# Nanobody mutations against ribosomal protein bS6

The target is small ribosomal subunit protein bS6 from Verrucomicrobiota.

Target sequence: MKTRNYSATIVIDPSGSEGSSNEMIPKLTEAIAQSDGEVNKVVELGQHDFAYPIKKNFTKGTYLQFEITGSPDTPGKIKEKLRLEKKVDRILIECSN

Starting nanobody, numbered sequentially along the chain: QVQLVESGGGLVQPGGSLRLSCAASGFTFSTYVMSWVRQAPGEGFEWVSSIYKNVVISDGDSAKGRFTTSRDDAKNTLYLQMSNLQPEDTGVYYCATGFGAKSPGGAGSWGQGTQVTVSS

The predicted pose of the binder on its target:
Amino acid sequence: MKTRNYSATIVIDPSGSEGSSNEMIPKLTEAIAQSDGEVNKVVELGQHDFAYPIKKNFTKGTYLQFEITGSPDTPGKIKEKLRLEKKVDRILIECSN
Amino acid sequence: QVQLVESGGGLVQPGGSLRLSCAASGFTFSTYVMSWVRQAPGEGFEWVSSIYKNVVISDGDSAKGRFTTSRDDAKNTLYLQMSNLQPEDTGVYYCATGFGAKSPGGAGSWGQGTQVTVSS
């Protein structure tokens, strides 16, 4: 069984009642766990402007970085698991080996 | 080198309370997801809870609200406050880094465990 180390940067919409890091980190951590990933570490990178606003009325996002151990399939599973999550604006996953 | 040392276990009567501690060193404790995991005699590992900073990510159904997980990042210490303990809570309690689907605590570091025994 091959394992890989990943760094997943997930950008969330900070607006509204459900957009706080305190509410989103548990949701994202559980989603990653359900995607055959192990979340070891979370880094809160803060709020930054988007170069490309995708969603209307949102020019900034809160950047969260998850350090993950998983399988070669884990990135695809994470993206699929989070596809319909309205507060997730972008997901960038890099192999950090 | 990552080190996790659990303490605070012991023998207690049903309905009693214990507070477990896990002293951590060798890594930046405050940025890690930390978990409590237990193993009853002859059983597999059972995830108890996971916490990031002061936010409990999830806790297990087995505790039914009787356990409270917390941490003190200034002291690099993870805590589990157990109340109304029952015989089925008997087991070895481990502190671990990480939270994953395949095993509680995943491939992260684990402590040696502390024994909790609940008996009349």

All structures here are computed, and every statement about binding rests on a prediction of the interface, not on a measurement.

## Val55 to Gly

Problem: With the starting nanobody as the reference, what does Val55 to Gly in CDR2 do?

Solution: It is predicted to impair binding. Val55 rests against the target's helical Asn22 and Pro26, and the variant has no reliable pose. Glycine probably gives up useful nonpolar contact while loosening the loop.

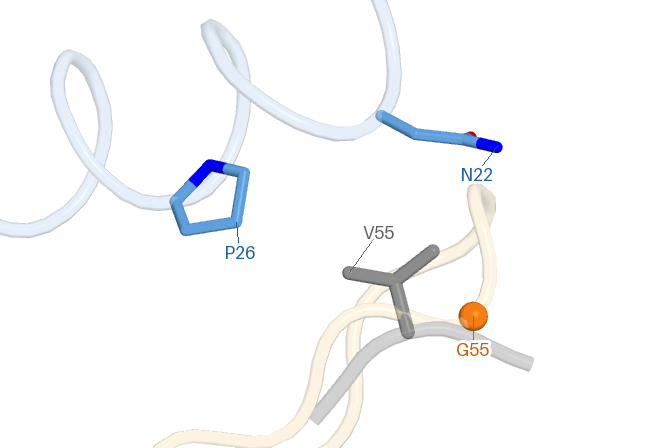
Val55 to Gly, overlaid on the reference pose near Asn22 and Pro26, with the old side chain gray, the new residue orange and target residues blue. Here and below, any dashes link polar atoms that lie close in one sampled model; some don't hold up in repeat predictions, and the text doesn't count them.

## Ser103 to Arg and Ala107 to His

Problem: How do these two CDR3 mutations fare together?

Solution: The pair is predicted to improve binding and becomes the reference. Neither serine nor arginine at 103 keeps steady contact with the target. Ala107 makes a backbone hydrogen bond to target Glu38, whereas His107 only grazes target Thr69. These contacts do not explain the gain, and neither mutation can be credited alone.

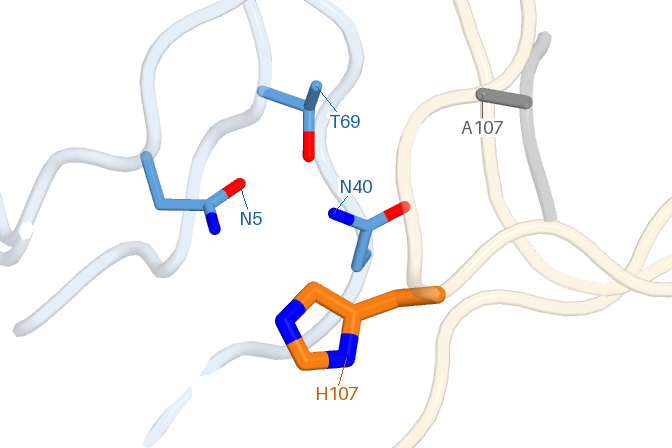
Ala107 to His, overlaid on the new pose near target Asn5, Asn40 and Thr69.

## Ile57 to Gly

Problem: What follows from Ile57 to Gly in CDR2?

Solution: This mutation is predicted to diminish binding sharply. Ile57 lies against Thr29 on the target helix, and with glycine no dependable pose emerges. The branched hydrocarbon side chain likely helps seat CDR2 on the helix.

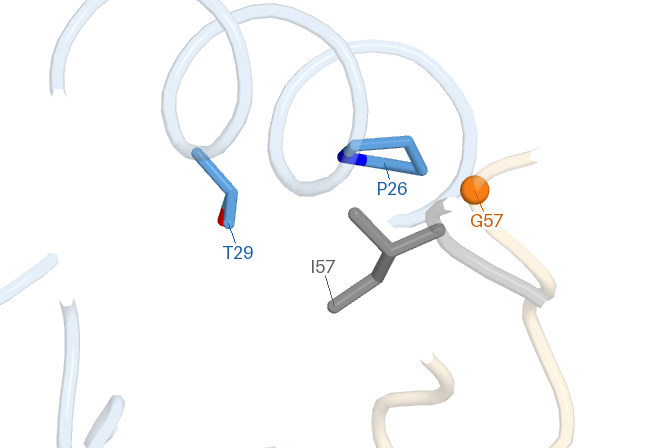
Ile57 to Gly beside target Pro26 and Thr29.

## Val33 to Ile

Problem: How does one extra carbon, Val33 to Ile in CDR1, affect the design?

Solution: The mutation is predicted to boost binding and is carried forward. Both residues form a backbone-to-backbone hydrogen bond with target Asn40, but isoleucine also reaches Val39 and Val42 on that strand. The longer side chain appears to add hydrophobic packing without disturbing the backbone pairing.

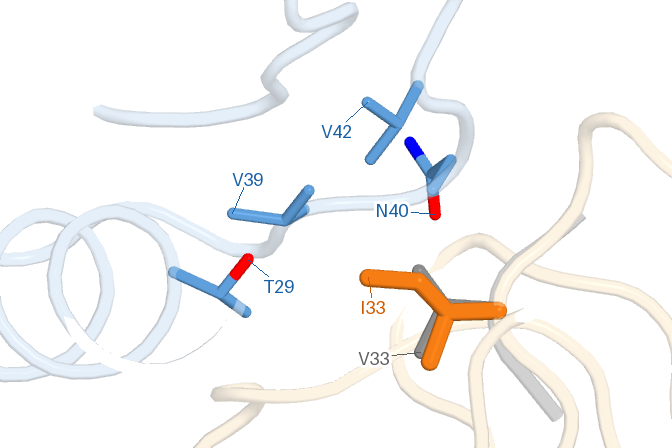
Val33 to Ile among target Thr29, Val39, Asn40 and Val42.

## Gly108 to Ser

Problem: What happens when CDR3 takes Gly108 to Ser?

Solution: Serine is predicted to impair binding, so the reference stands. It keeps glycine's backbone hydrogen bond to target Glu38 and adds one through its hydroxyl. However, neighboring His107, which bonds to Glu38 through both backbone and side chain in the current reference, loses both links. The new bond seems to cost more than it brings.

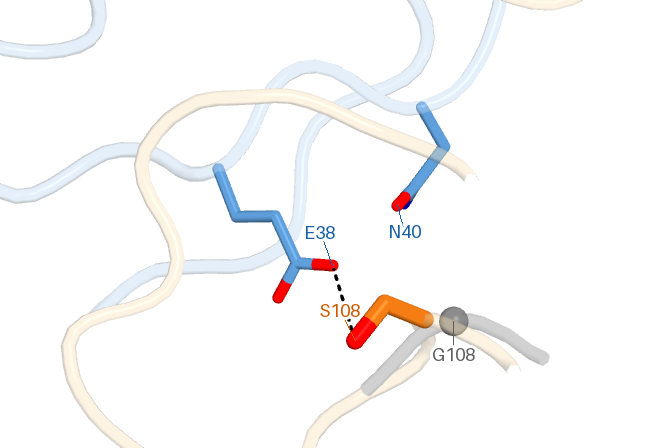
Gly108 to Ser near target Glu38 and Asn40.

## Phe99 to Ile

Problem: What is the effect of Phe99 to Ile in CDR3?

Solution: The swap is predicted to impair binding severely. Phe99 covers Thr29, Glu30 and Ala33 on the target helix while its backbone pairs with target Val39. The variant cannot be placed with confidence. Hydrophobicity alone seems insufficient, perhaps because a branched chain fits poorly where a flat ring lay.

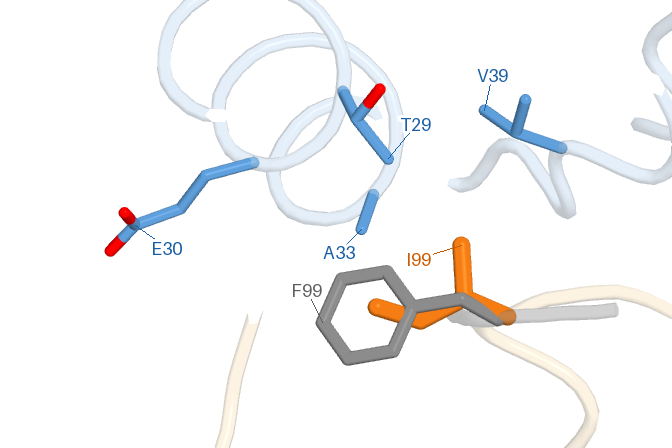
Phe99 to Ile beside target Thr29, Glu30, Ala33 and Val39.

## His107 to Pro

Problem: How does His107 to Pro in CDR3 compare with the reference?

Solution: Proline is predicted to diminish binding. Besides its bonds to Glu38, His107 now nestles against target Thr3 and Thr69. Pro107 holds no lasting contact, and Gly108 also loses its bond to Glu38. Proline has no backbone NH to donate, and its rigid ring may reshape the loop.

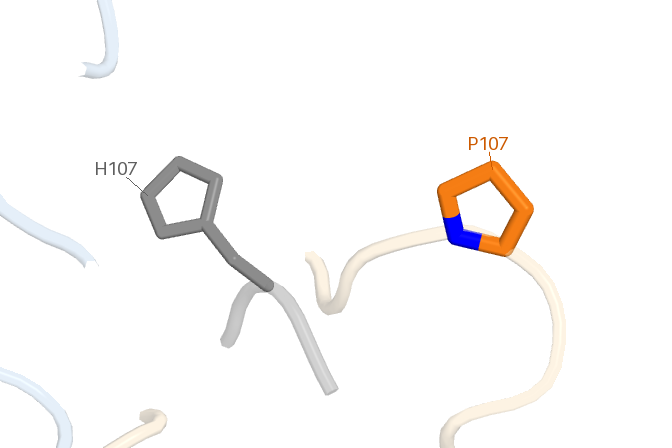
His107 to Pro, overlaid on the new pose, with no target residue near enough to draw.

## Thr97 to Glu

Problem: What comes of Thr97 to Glu at the base of CDR3?

Solution: It is predicted to diminish binding greatly. Thr97 only brushes target Glu38, Glu97 finds no stable partner, and the nanobody adopts a different pose. Repulsion between the two carboxylates is a plausible cause, as is disturbance of the loop's base.

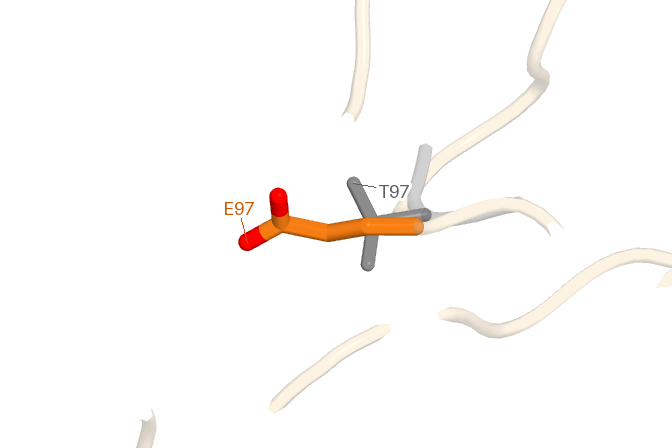
Thr97 to Glu, overlaid on the new pose, with no target residue within drawing range.

## Thr31 to Lys

Problem: Does Thr31 to Lys in CDR1 help or hurt?

Solution: Lysine here is predicted to impair binding markedly. Thr31 sits against target Lys41 and pairs its backbone with target Val42, while the variant yields no trustworthy pose. A long, positive side chain beside Lys41 may repel it and upset that pairing.

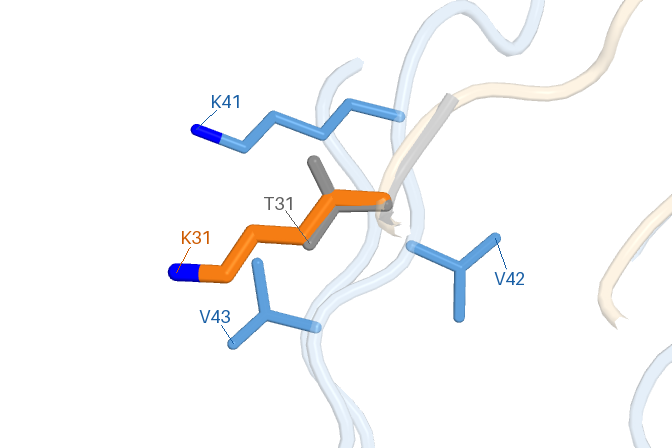
Thr31 to Lys, overlaid on the reference pose near target Lys41, Val42 and Val43.

## Ile57 to Leu and Gly108 to Gln

Problem: What results from Ile57 to Leu in CDR2 together with Gly108 to Gln in CDR3?

Solution: Together they are predicted to diminish binding substantially. Ile57 touches both Pro26 and Thr29 of the target, but leucine keeps only Pro26. Gln108 lies against target Glu38 and replaces the backbone bond with a side-chain one. His107 gains packing and a hydrogen bond with target Asn5 but loses both bonds to Glu38, and Phe99 slips off target Glu30. Both loops appear to shift, so blame cannot be divided.

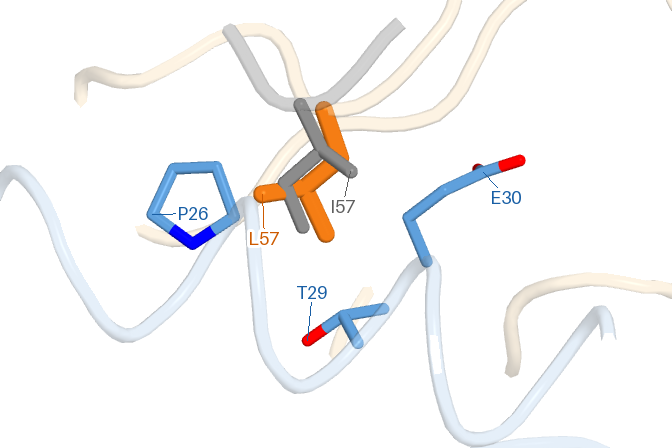
Ile57 to Leu beside target Pro26, Thr29 and Glu30.

## Ile57 to Glu and Phe99 to Ile

Problem: How does the design respond to Ile57 to Glu combined with Phe99 to Ile?

Solution: This variant is predicted to impair binding heavily. Both original side chains pack on the target helix, sharing Thr29, and without them no credible pose is found. Phe99 to Ile was very damaging by itself, so the glutamate's contribution is unknown, although a charge seems ill suited to packing on target Pro26.

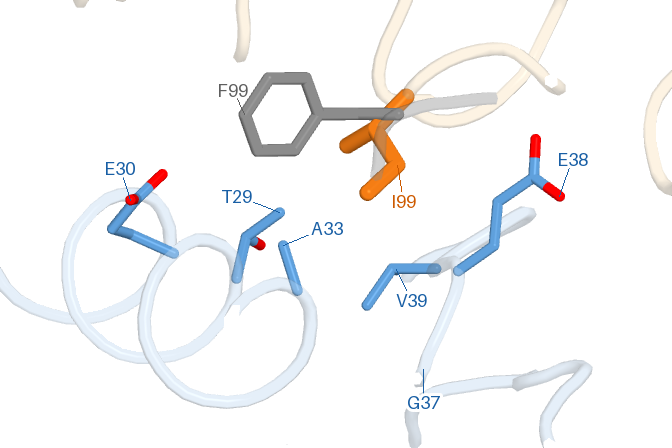
Phe99 to Ile with target Thr29, Glu30, Ala33, Gly37, Glu38 and Val39.

## Phe99 to Ser

Problem: What does a small polar residue do in CDR3, with Phe99 to Ser?

Solution: It is predicted to impair binding, though less than isoleucine does. The ring's packing on the helix disappears, and the nanobody's Ala101 leaves target Glu38. Yet serine preserves the backbone pairing with target Val39 and adds a hydroxyl bond to that backbone. The nanobody's Lys102 also gains a salt bridge to target Glu30 and contact with Ala33. These additions may partly offset the missing ring.

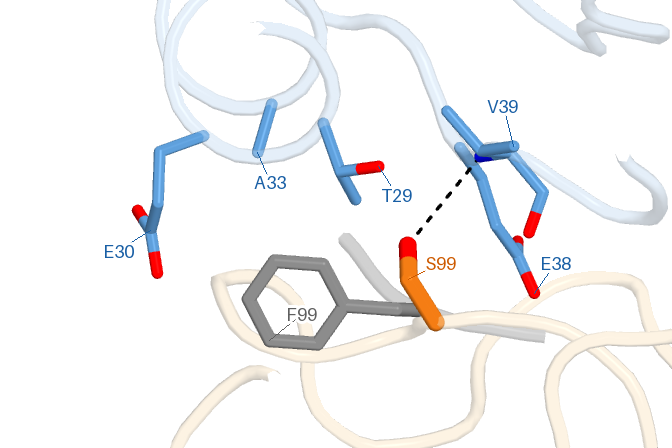
Phe99 to Ser with target Thr29, Glu30, Ala33, Glu38 and Val39.

## Gly108 to Asp

Problem: What about Gly108 to Asp in CDR3?

Solution: Aspartate is predicted to diminish binding drastically. Glycine's backbone bonds to target Glu38, whereas the variant's placement is uncertain. The mutation probably adds charge repulsion to the crowding that even serine may cause.

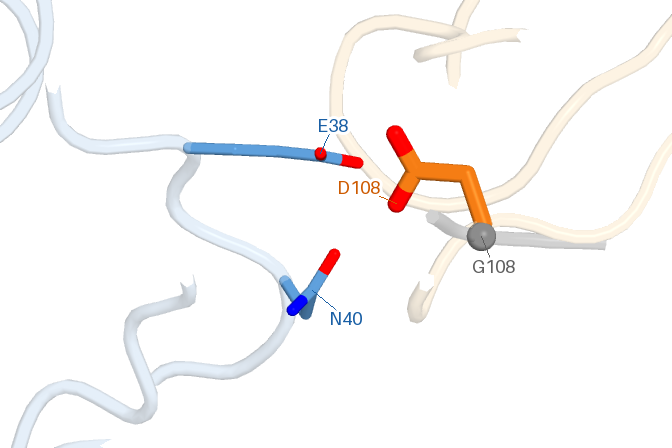
Gly108 to Asp, overlaid on the reference pose near target Glu38 and Asn40.

## Tyr32 to Arg

Problem: Where does Tyr32 to Arg in CDR1 leave the design?

Solution: The exchange is predicted to impair binding strongly. Tyr32 leans on target Lys41, and the arginine variant has no convincing pose. An aromatic ring suits lysine's hydrocarbon stem and positive tip, while arginine likely repels it, echoing Thr31 to Lys.

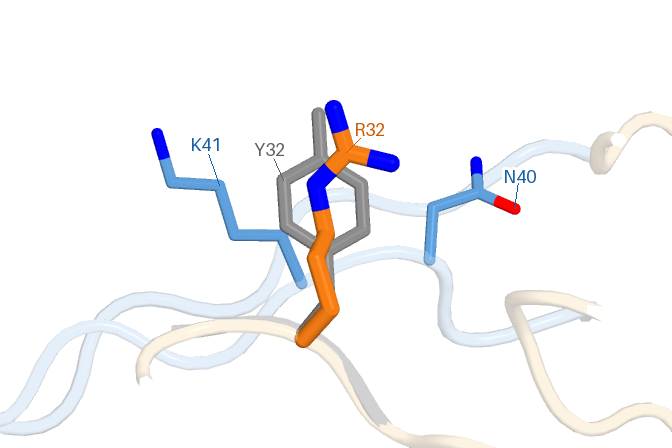
Tyr32 to Arg beside target Asn40 and Lys41.

## Ile57 to Ala and Gly108 to Ala

Problem: What do two alanines do, Ile57 to Ala and Gly108 to Ala?

Solution: They are predicted to diminish binding by a wide margin. No reliable pose remains to support Ile57's former contacts with target Pro26 and Thr29, or Gly108's bond to Glu38. One mutation removes bulk and the other adds it, and either could be responsible.

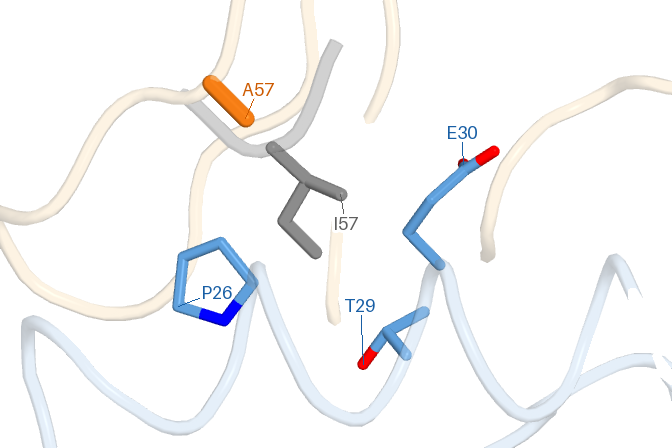
Ile57 to Ala beside target Pro26, Thr29 and Glu30.

## Gly108 to Pro

Problem: How does Gly108 to Pro in CDR3 fare?

Solution: It too is predicted to impair binding severely. Proline touches target Glu38 but lacks the NH needed for glycine's hydrogen bond. His107 also loses its backbone bond to Glu38 and its contact with target Thr69. The loop apparently depends on glycine's small size and backbone freedom.

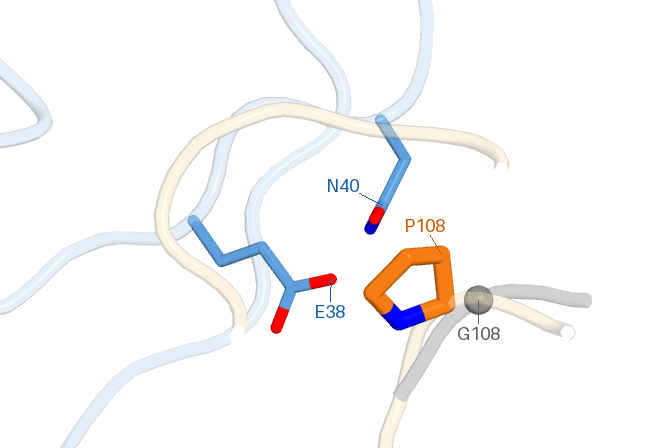
Gly108 to Pro near target Glu38 and Asn40.

## Val56 to Tyr

Problem: What does Val56 to Tyr in CDR2 do?

Solution: Tyrosine is predicted to boost binding, and this variant becomes the reference. Val56 has no persistent target contact, and Tyr56 only skims target Pro26. Aromatic rings often pair well with proline, but so light a touch does not clearly explain the gain.

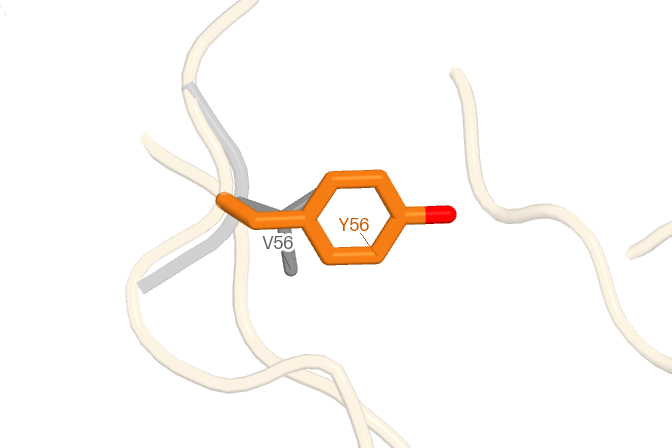
Val56 to Tyr, with no target residue close enough to show.

## What bS6 wants from a binder

The best design carries Val33 to Ile, Val56 to Tyr, Ser103 to Arg and Ala107 to His. These are together predicted to improve binding greatly over the start, with moderate confidence in the modelled interface.

Final sequence: QVQLVESGGGLVQPGGSLRLSCAASGFTFSTYIMSWVRQAPGEGFEWVSSIYKNVYISDGDSAKGRFTTSRDDAKNTLYLQMSNLQPEDTGVYYCATGFGAKRPGGHGSWGQGTQVTVSS

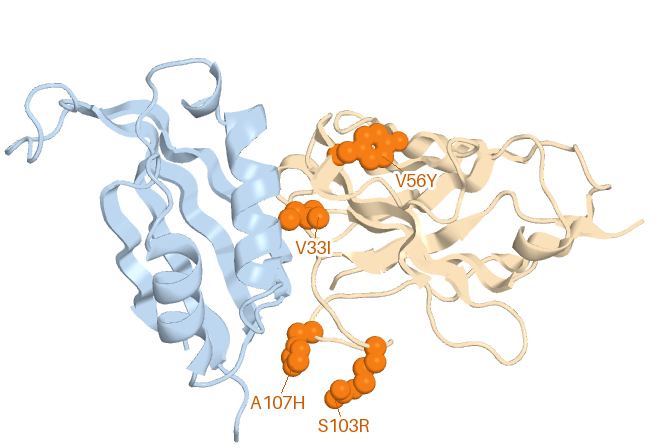
The final complex, with the target pale blue, the nanobody pale orange and the mutated side chains as orange spheres.

Along the target strand, the predictions favor backbone pairing from the nanobody's Thr31, Ile33 and Phe99 to Val42, Asn40 and Val39, respectively. They also favor isoleucine at 33 reaching both valines, and uncharged Thr31 and aromatic Tyr32 beside target Lys41. The nanobody's Tyr52 and Lys53, never varied, bond to target Glu44.

On the target helix, they favor nonpolar cover from Val55, Ile57 and the ring of Phe99, with tyrosine at 56 on the fringe. Near target Glu38, they favor His107 and Gly108, both offering backbone hydrogen bonds.

The changes to avoid, by these predictions, are positive charges next to target Lys41, negative charges near Glu38, smaller side chains against the helix, proline at nanobody position 107 and replacement of Gly108.